# Fitting a minibinder to ribosomal protein bL21

A lone phenylalanine sits in a loop at this site on bL21, a protein of the bacterial large ribosomal subunit. Beside that loop lie strands bearing both greasy and polar side chains.

Target sequence: MYAIIEAGGKQHRVTEGERLRIDLRKDLKKGDKVDFDRVLMVGGDNFKVGAPLVEGAVVNAVVTDMGKDGEGVRGEKIRVYKKIRRHGYEKNRGHRQRYTEVRIEKISG

Starting binder, 65 residues: SEERIRMAVRFVRNILRFLRRRYGEGEIKKVELRGNTLTIYYKDKKKIRKVPFAVPDEVVEVLAQ

Predicted structure:
């Protein structure tokens, strides 16, 4: 059984017990409960498809990692090259997306 | 991948838009996925419509479990 949810404008396919990284939510702390109420689909033995949301469906999760000092979990380094800076200045600046990591506890729907 | 998930959701949303345009407002009673065929049981004001759709492998990979 799985669900497809919308969180932070992004869509995620999740199963119970799975760890999921969503865009950083600085309002959260490790151990906080998170409910995802924008469920687009529930799959597996009982398919349900939302129009656009599956009514009465929710995905319960728990925050497992907020990174160092609550600043978020760092993802893969993305190289950002800014060649158009005025005065001929070039800087190869590393960029790492920050995430809140959760564990999916229960899919209801 | 997120891109593939987004594609699959868009595909399903297009199916729902088609059903609404074809049969009017209604309710999805059941959905079946068998191979590359997604069958939607769509209830409008008159009856339950059993409507099959061919889906690409990329969509099946997201929807199947």
């Amino acid at each position: 059984m799985y669900a497809i949810i919308e969180a932070g404008g992004k869509q995620h396919r999740v199963t119970e017990g799975e760890r999921l990284r969503i865009d950083l939510r600085k309002d959260l702390k490790k151990g906080d409960k998170v409910d995802f109420d924008r469920v687009l689909m529930v799959g597996g033995d009982n398919f349900k498809v939302g129009a656009p949301l599956v009514e009465g469906a929710v995905v319960n999760a728990v925050v497992t990692d907020m990174g160092k000092d609550g600043e978020g979990v760092r993802g893969e380094k993305i190289r950002v090259y800014k060649k158009i800076r005025r005065h001929g200045y070039e800087k190869n600046r590393g960029h790492r997306q920050r995430y809140t990591e959760v564990r999916i506890e229960k899919i209801s729907g | 991948s997120e891109e593939r998930i987004r594609m699959a959701v868009r595909f399903v949303r297009n199916i729902l838009r088609f059903l609404r345009r074809r049969y009017g407002e209604g309710e999805i009673k059941k959905v079946e996925l068998r191979g590359n065929t997604l069958t939607i049981y769509y209830k409008d004001k008159k009856k339950i419509r059993k409507v099959p759709f061919a889906v690409p492998d990329e969509v099946v990979e997201v929807l199947a479990q």

Nothing was measured in a lab: every structure and outcome here was computed. Each step made one swap in the template, the best design up to that point.

## Leu16 to Val

Leu16, in the binder's first helix, rested on target Ala51. In the model, valine left the binder about as sticky as before. It only grazed target Val49 and Ala51, suggesting that leucine's contact had contributed little.

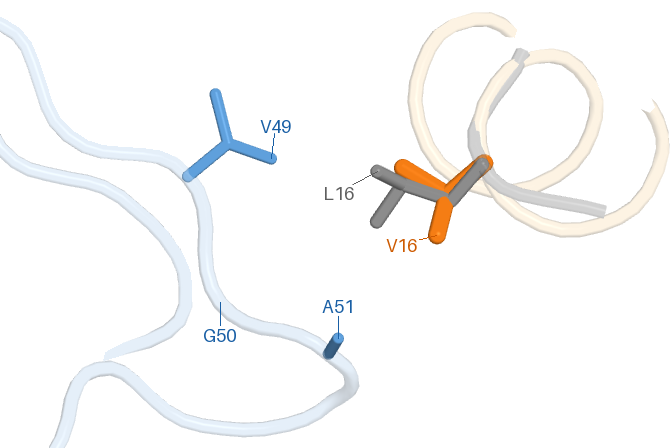
Leu16 to Val near target Val49, Gly50 and Ala51, with the old side chain gray, the new one orange and target residues blue. Here and below, any dashes link polar atoms that lie close in one sampled model; the text follows the consensus of the predictions, so the two can differ.

## Val62 to Ala

Val62, in the binder's second helix, hydrogen-bonded through its backbone to target Arg13. Put simply, alanine was predicted to make the binder stick less tightly. No reliable pose emerged. Alanine keeps the same backbone, so valine's bulk may have helped position it.

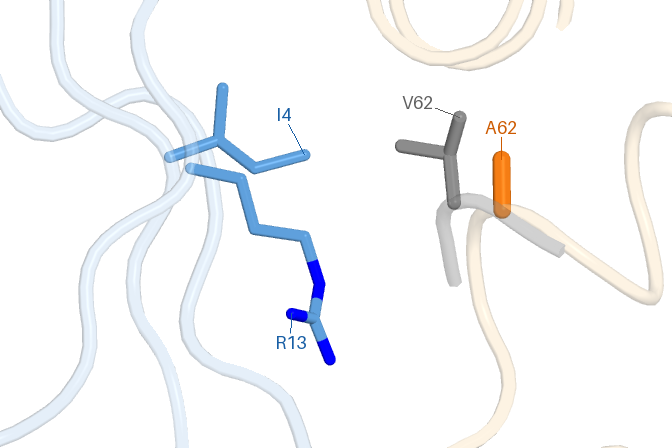
Val62 to Ala near target Ile4 and Arg13.

## Val12 to Ile

Val12, in the first helix, packed against target Val49. The predicted binding outlook for isoleucine was neutral. It touched the same residue, so one extra carbon apparently reached nothing new.

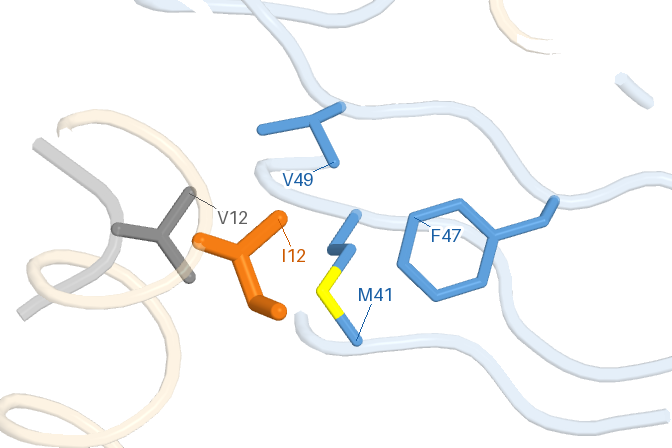
Val12 to Ile near target Met41, Phe47 and Val49.

## Val62 to Asp

This swap put a negative charge on the residue whose backbone bonded to target Arg13. The binder was expected to bind far less avidly than the template. Its placement was uncertain, but together with alanine, the result suggested that nonpolar bulk mattered more here than a charge complementary to arginine.

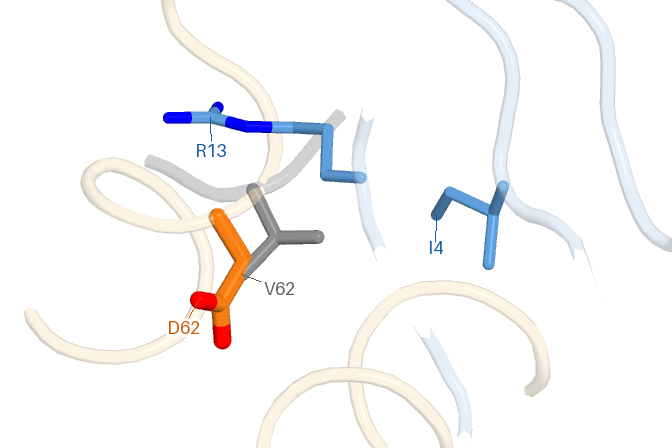
Val62 to Asp near target Ile4 and Arg13.

## Ile5 to Met

Ile5, in the first helix, lay against target Ile4, Gln11, His12 and Arg13. With methionine, predicted association was disfavored relative to the template. The model found no convincing pose; perhaps a flexible chain fitted these strands less well than compact, branched isoleucine.

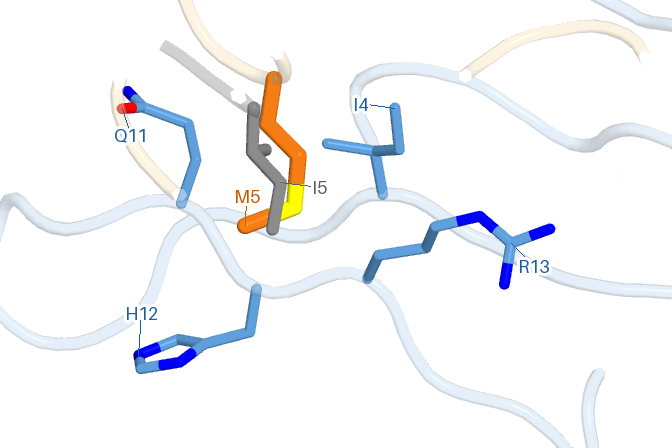
Ile5 to Met near target Ile4, Gln11, His12 and Arg13.

## Arg6 to Ile

Arg6, also in the first helix, just brushed target Gln11. Isoleucine rendered the modelled binder neither more nor less sticky. It packed on Gln11, but a greasy contact with a polar residue probably offered little.

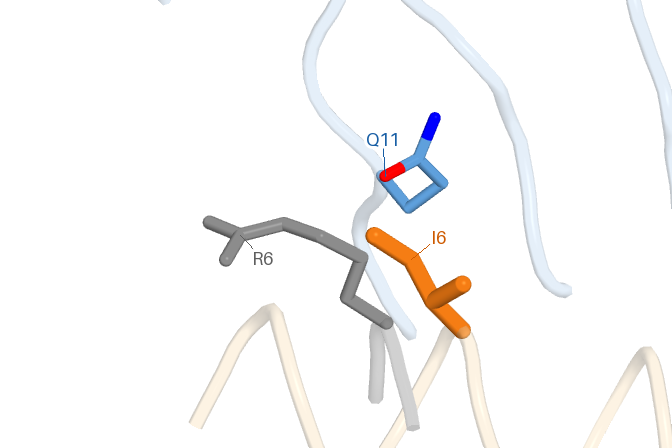
Arg6 to Ile beside target Gln11.

## Arg6 to Gln

Glutamine offered a neutral, polar replacement for the arginine skimming target Gln11. The binder was predicted to stick about as before. Gln6 packed on Gln11 and made a backbone hydrogen bond to it, perhaps merely replacing a bond to water.

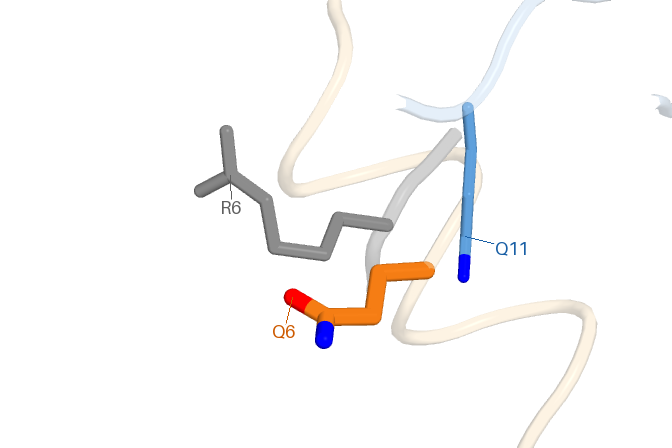
Arg6 to Gln beside target Gln11.

## Leu63 to Ala

Leu63, in the second helix, packed on target Met41 and Phe47 while its backbone bonded to target Tyr2. With alanine, the computed binding outlook was negative. No trustworthy pose remained, plausibly because a methyl group could not cover that greasy patch.

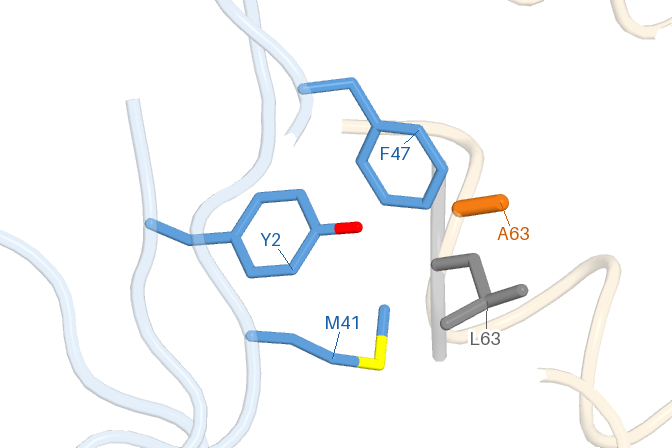
Leu63 to Ala near target Tyr2, Met41 and Phe47.

## Leu16 to Phe

An aromatic ring replaced the leucine resting on target Ala51. This binder was expected to bind about as avidly as the template. Phe16 packed on target Val49 instead. With both smaller and larger side chains accepted, this position seemed undemanding.

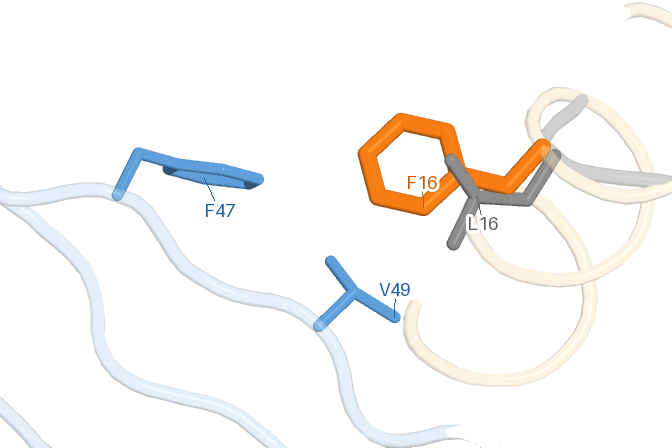
Leu16 to Phe near target Phe47 and Val49, with the old binder laid onto the new pose.

## Arg4 to Lys

Arg4, in the first helix, had no lasting contact with the target. With lysine, predicted association was on par with the template. Lysine kept the charge and also stayed clear of the target, which likely explains the tie.

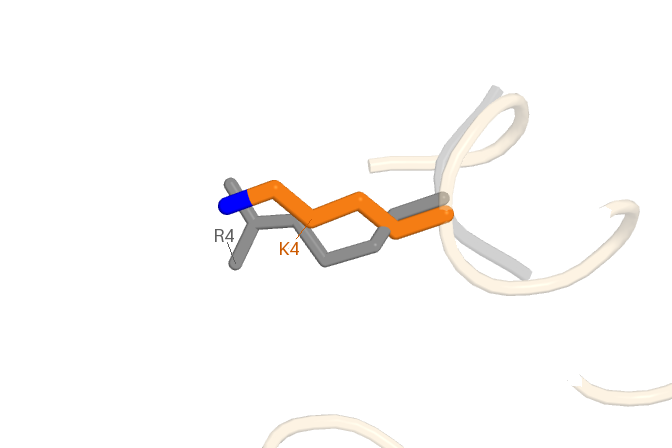
Arg4 to Lys, with no target residue close enough to draw.

## Gln65 to Lys

Gln65, the binder's last residue, lightly touched target Tyr2, Arg13 and Gly44. Lysine left modelled stickiness essentially unchanged. It packed on target Arg13 but brought two positive charges together, and the effects may have cancelled.

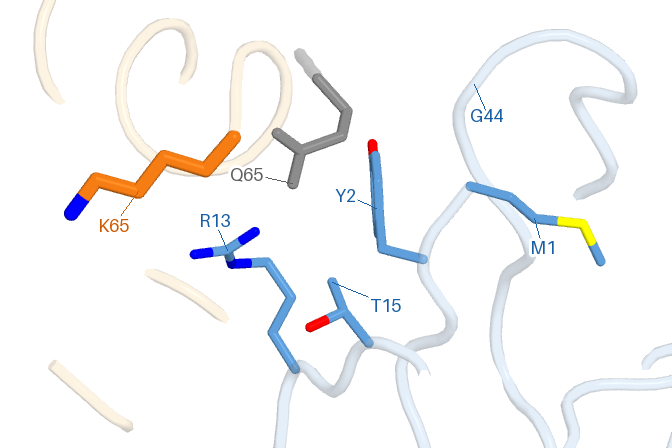
Gln65 to Lys near target Tyr2, Arg13 and Gly44.

## Val9 to Asn

Val9, in the first helix, nestled against target Ile4, Gln11 and Leu40. Asparagine was predicted to make the binder stick less tightly. The pose became uncertain. An amide is costly to pull out of water, and probably suited the isoleucine and leucine poorly.

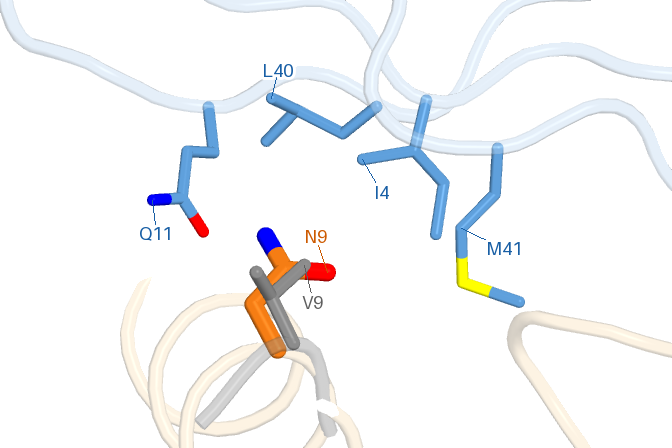
Val9 to Asn near target Ile4, Gln11, Leu40 and Met41, with the variant laid onto the earlier pose.

## Val12 to Met

Binder Val12 still packed only on target Val49. For methionine, the predicted binding outlook was strongly positive, and this design became the template. Met12 reached target Met41 and Phe47 as well as Val49. Its long, unbranched chain probably spanned a patch that valine and isoleucine could not.

Elsewhere, binder Glu2 and Arg6 gained hydrogen bonds to the backbones of target Gln11 and Gly9, respectively, and binder Leu16 settled on target Val49.

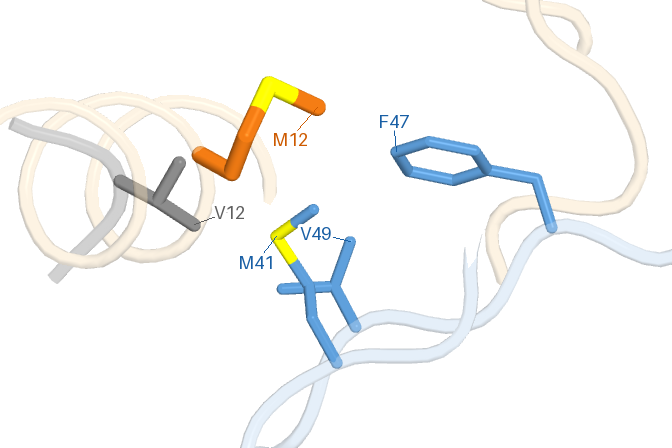
Val12 to Met near target Met41, Phe47 and Val49.

## Val55 to Leu

Val55, in a binder loop, made no consistent target contact. With leucine, the binder was expected to bind far less avidly than the Met12 template. Leu55 also stayed off the target, though binder Arg6 lost its bond to target Gly9. Local contacts did not explain this; the larger residue may have disturbed the binder's own packing.

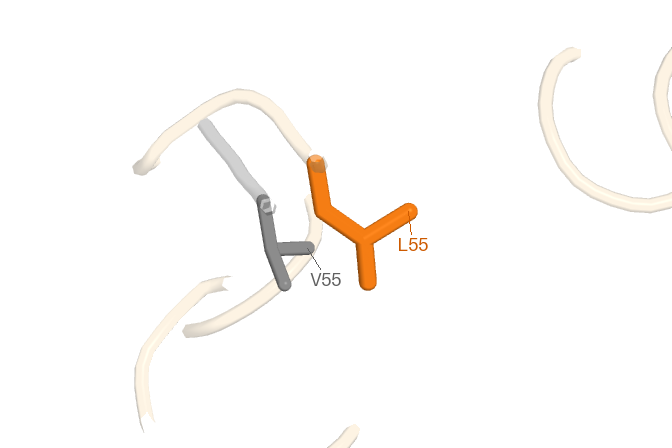
Val55 to Leu, with no target residue close enough to draw.

## Leu63 to Thr

In this template, Leu63 packed on target Met41 and kept its backbone bond to target Tyr2. With threonine, predicted association was strongly disfavored. Thr63 lost both contacts and lay against target Phe47, while binder Ile28 came off target Val49. Like alanine, threonine was probably too short to do leucine's job.

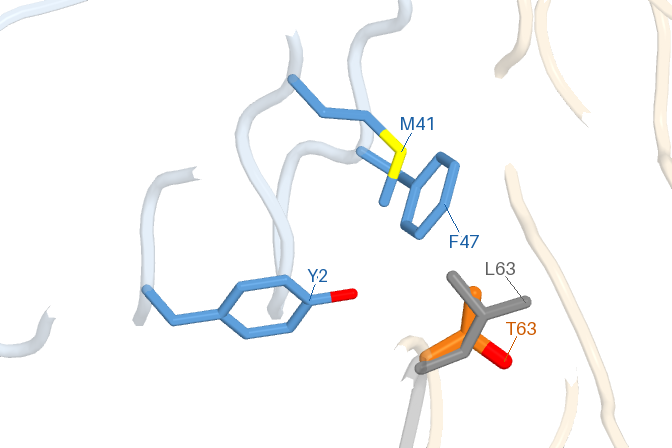
Leu63 to Thr near target Tyr2, Met41 and Phe47.

## Arg13 to Val

The binder's own Arg13, in its first helix, packed on target Pro52 and hydrogen-bonded to its backbone. Valine rendered the modelled binder much less sticky. It merely grazed target Val49 and Gly50, and binder Arg6 lost its bond to target Gly9. Valine likely lacked both the reach and the hydrogen-bond donors to hold this loop.

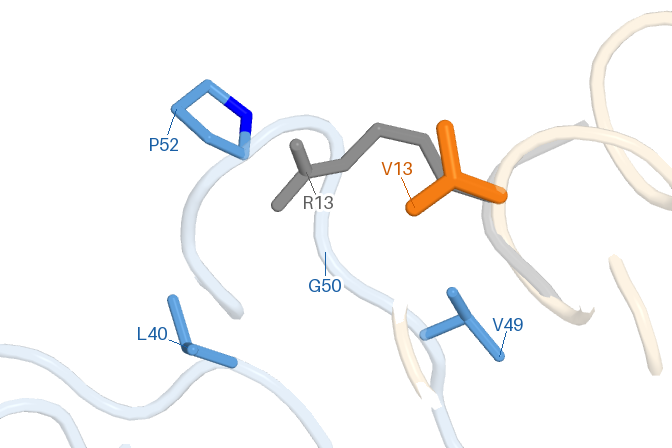
Binder Arg13 to Val near target Leu40, Val49, Gly50 and Pro52.

## Leu38 to Met

Leu38, in the binder's second strand, had no regular contact with the target. Methionine was predicted to make the binder stick more tightly, and the swap was kept. Met38 stayed off the target too, but binder Lys29 gained a backbone-to-backbone hydrogen bond with target Phe47, and binder Gln65 a backbone bond to target Arg13. The effect was presumably indirect, perhaps a shift in the binder's fold.

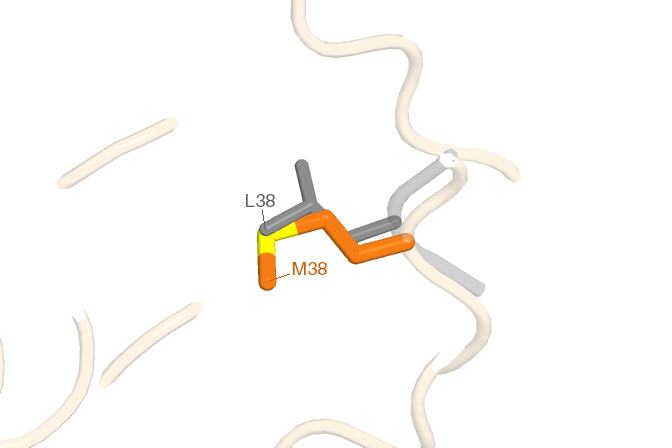
Leu38 to Met, with no target residue close enough to draw.

## The final design

The best design carried Val12 to Met and Leu38 to Met. It was predicted to bind far better than the start, with a confidently modelled interface.

Final sequence: SEERIRMAVRFMRNILRFLRRRYGEGEIKKVELRGNTMTIYYKDKKKIRKVPFAVPDEVVEVLAQ

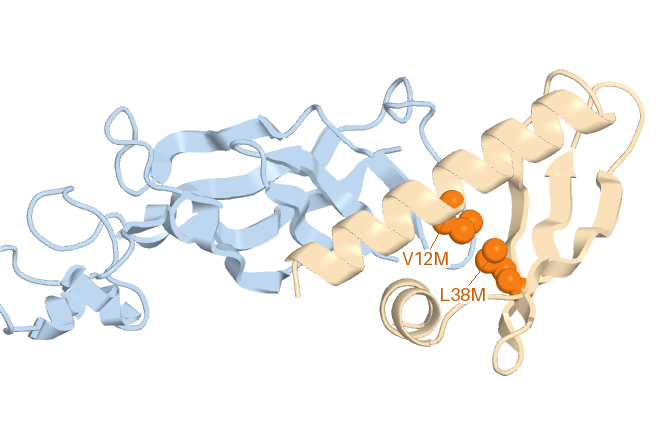
The final complex, with the target pale blue, the binder pale orange and the changed side chains as orange spheres.

## What this target wants

The predictions favored nonpolar side chains of the right shape: branched Ile5 and Val9 against the strands around target Ile4, long Met12 across target Met41, Phe47 and Val49, and Leu63 on target Met41.

They also favored a long hydrogen-bond donor, binder Arg13, reaching target Pro52, and valine at binder position 62, whose backbone met target Arg13. Binder Ile28, Lys29 and Val31 lined the target's Phe47 loop but were never varied. Away from the interface, the models preferred Met38 and Val55.

Binder positions 4, 6, 16 and 65 tolerated the swaps tried, although only before Met12 was introduced. The predictions argued against shrinking binder positions 13, 62 or 63, placing polar residues at 9, 62 or 63, putting methionine at 5, or enlarging 55.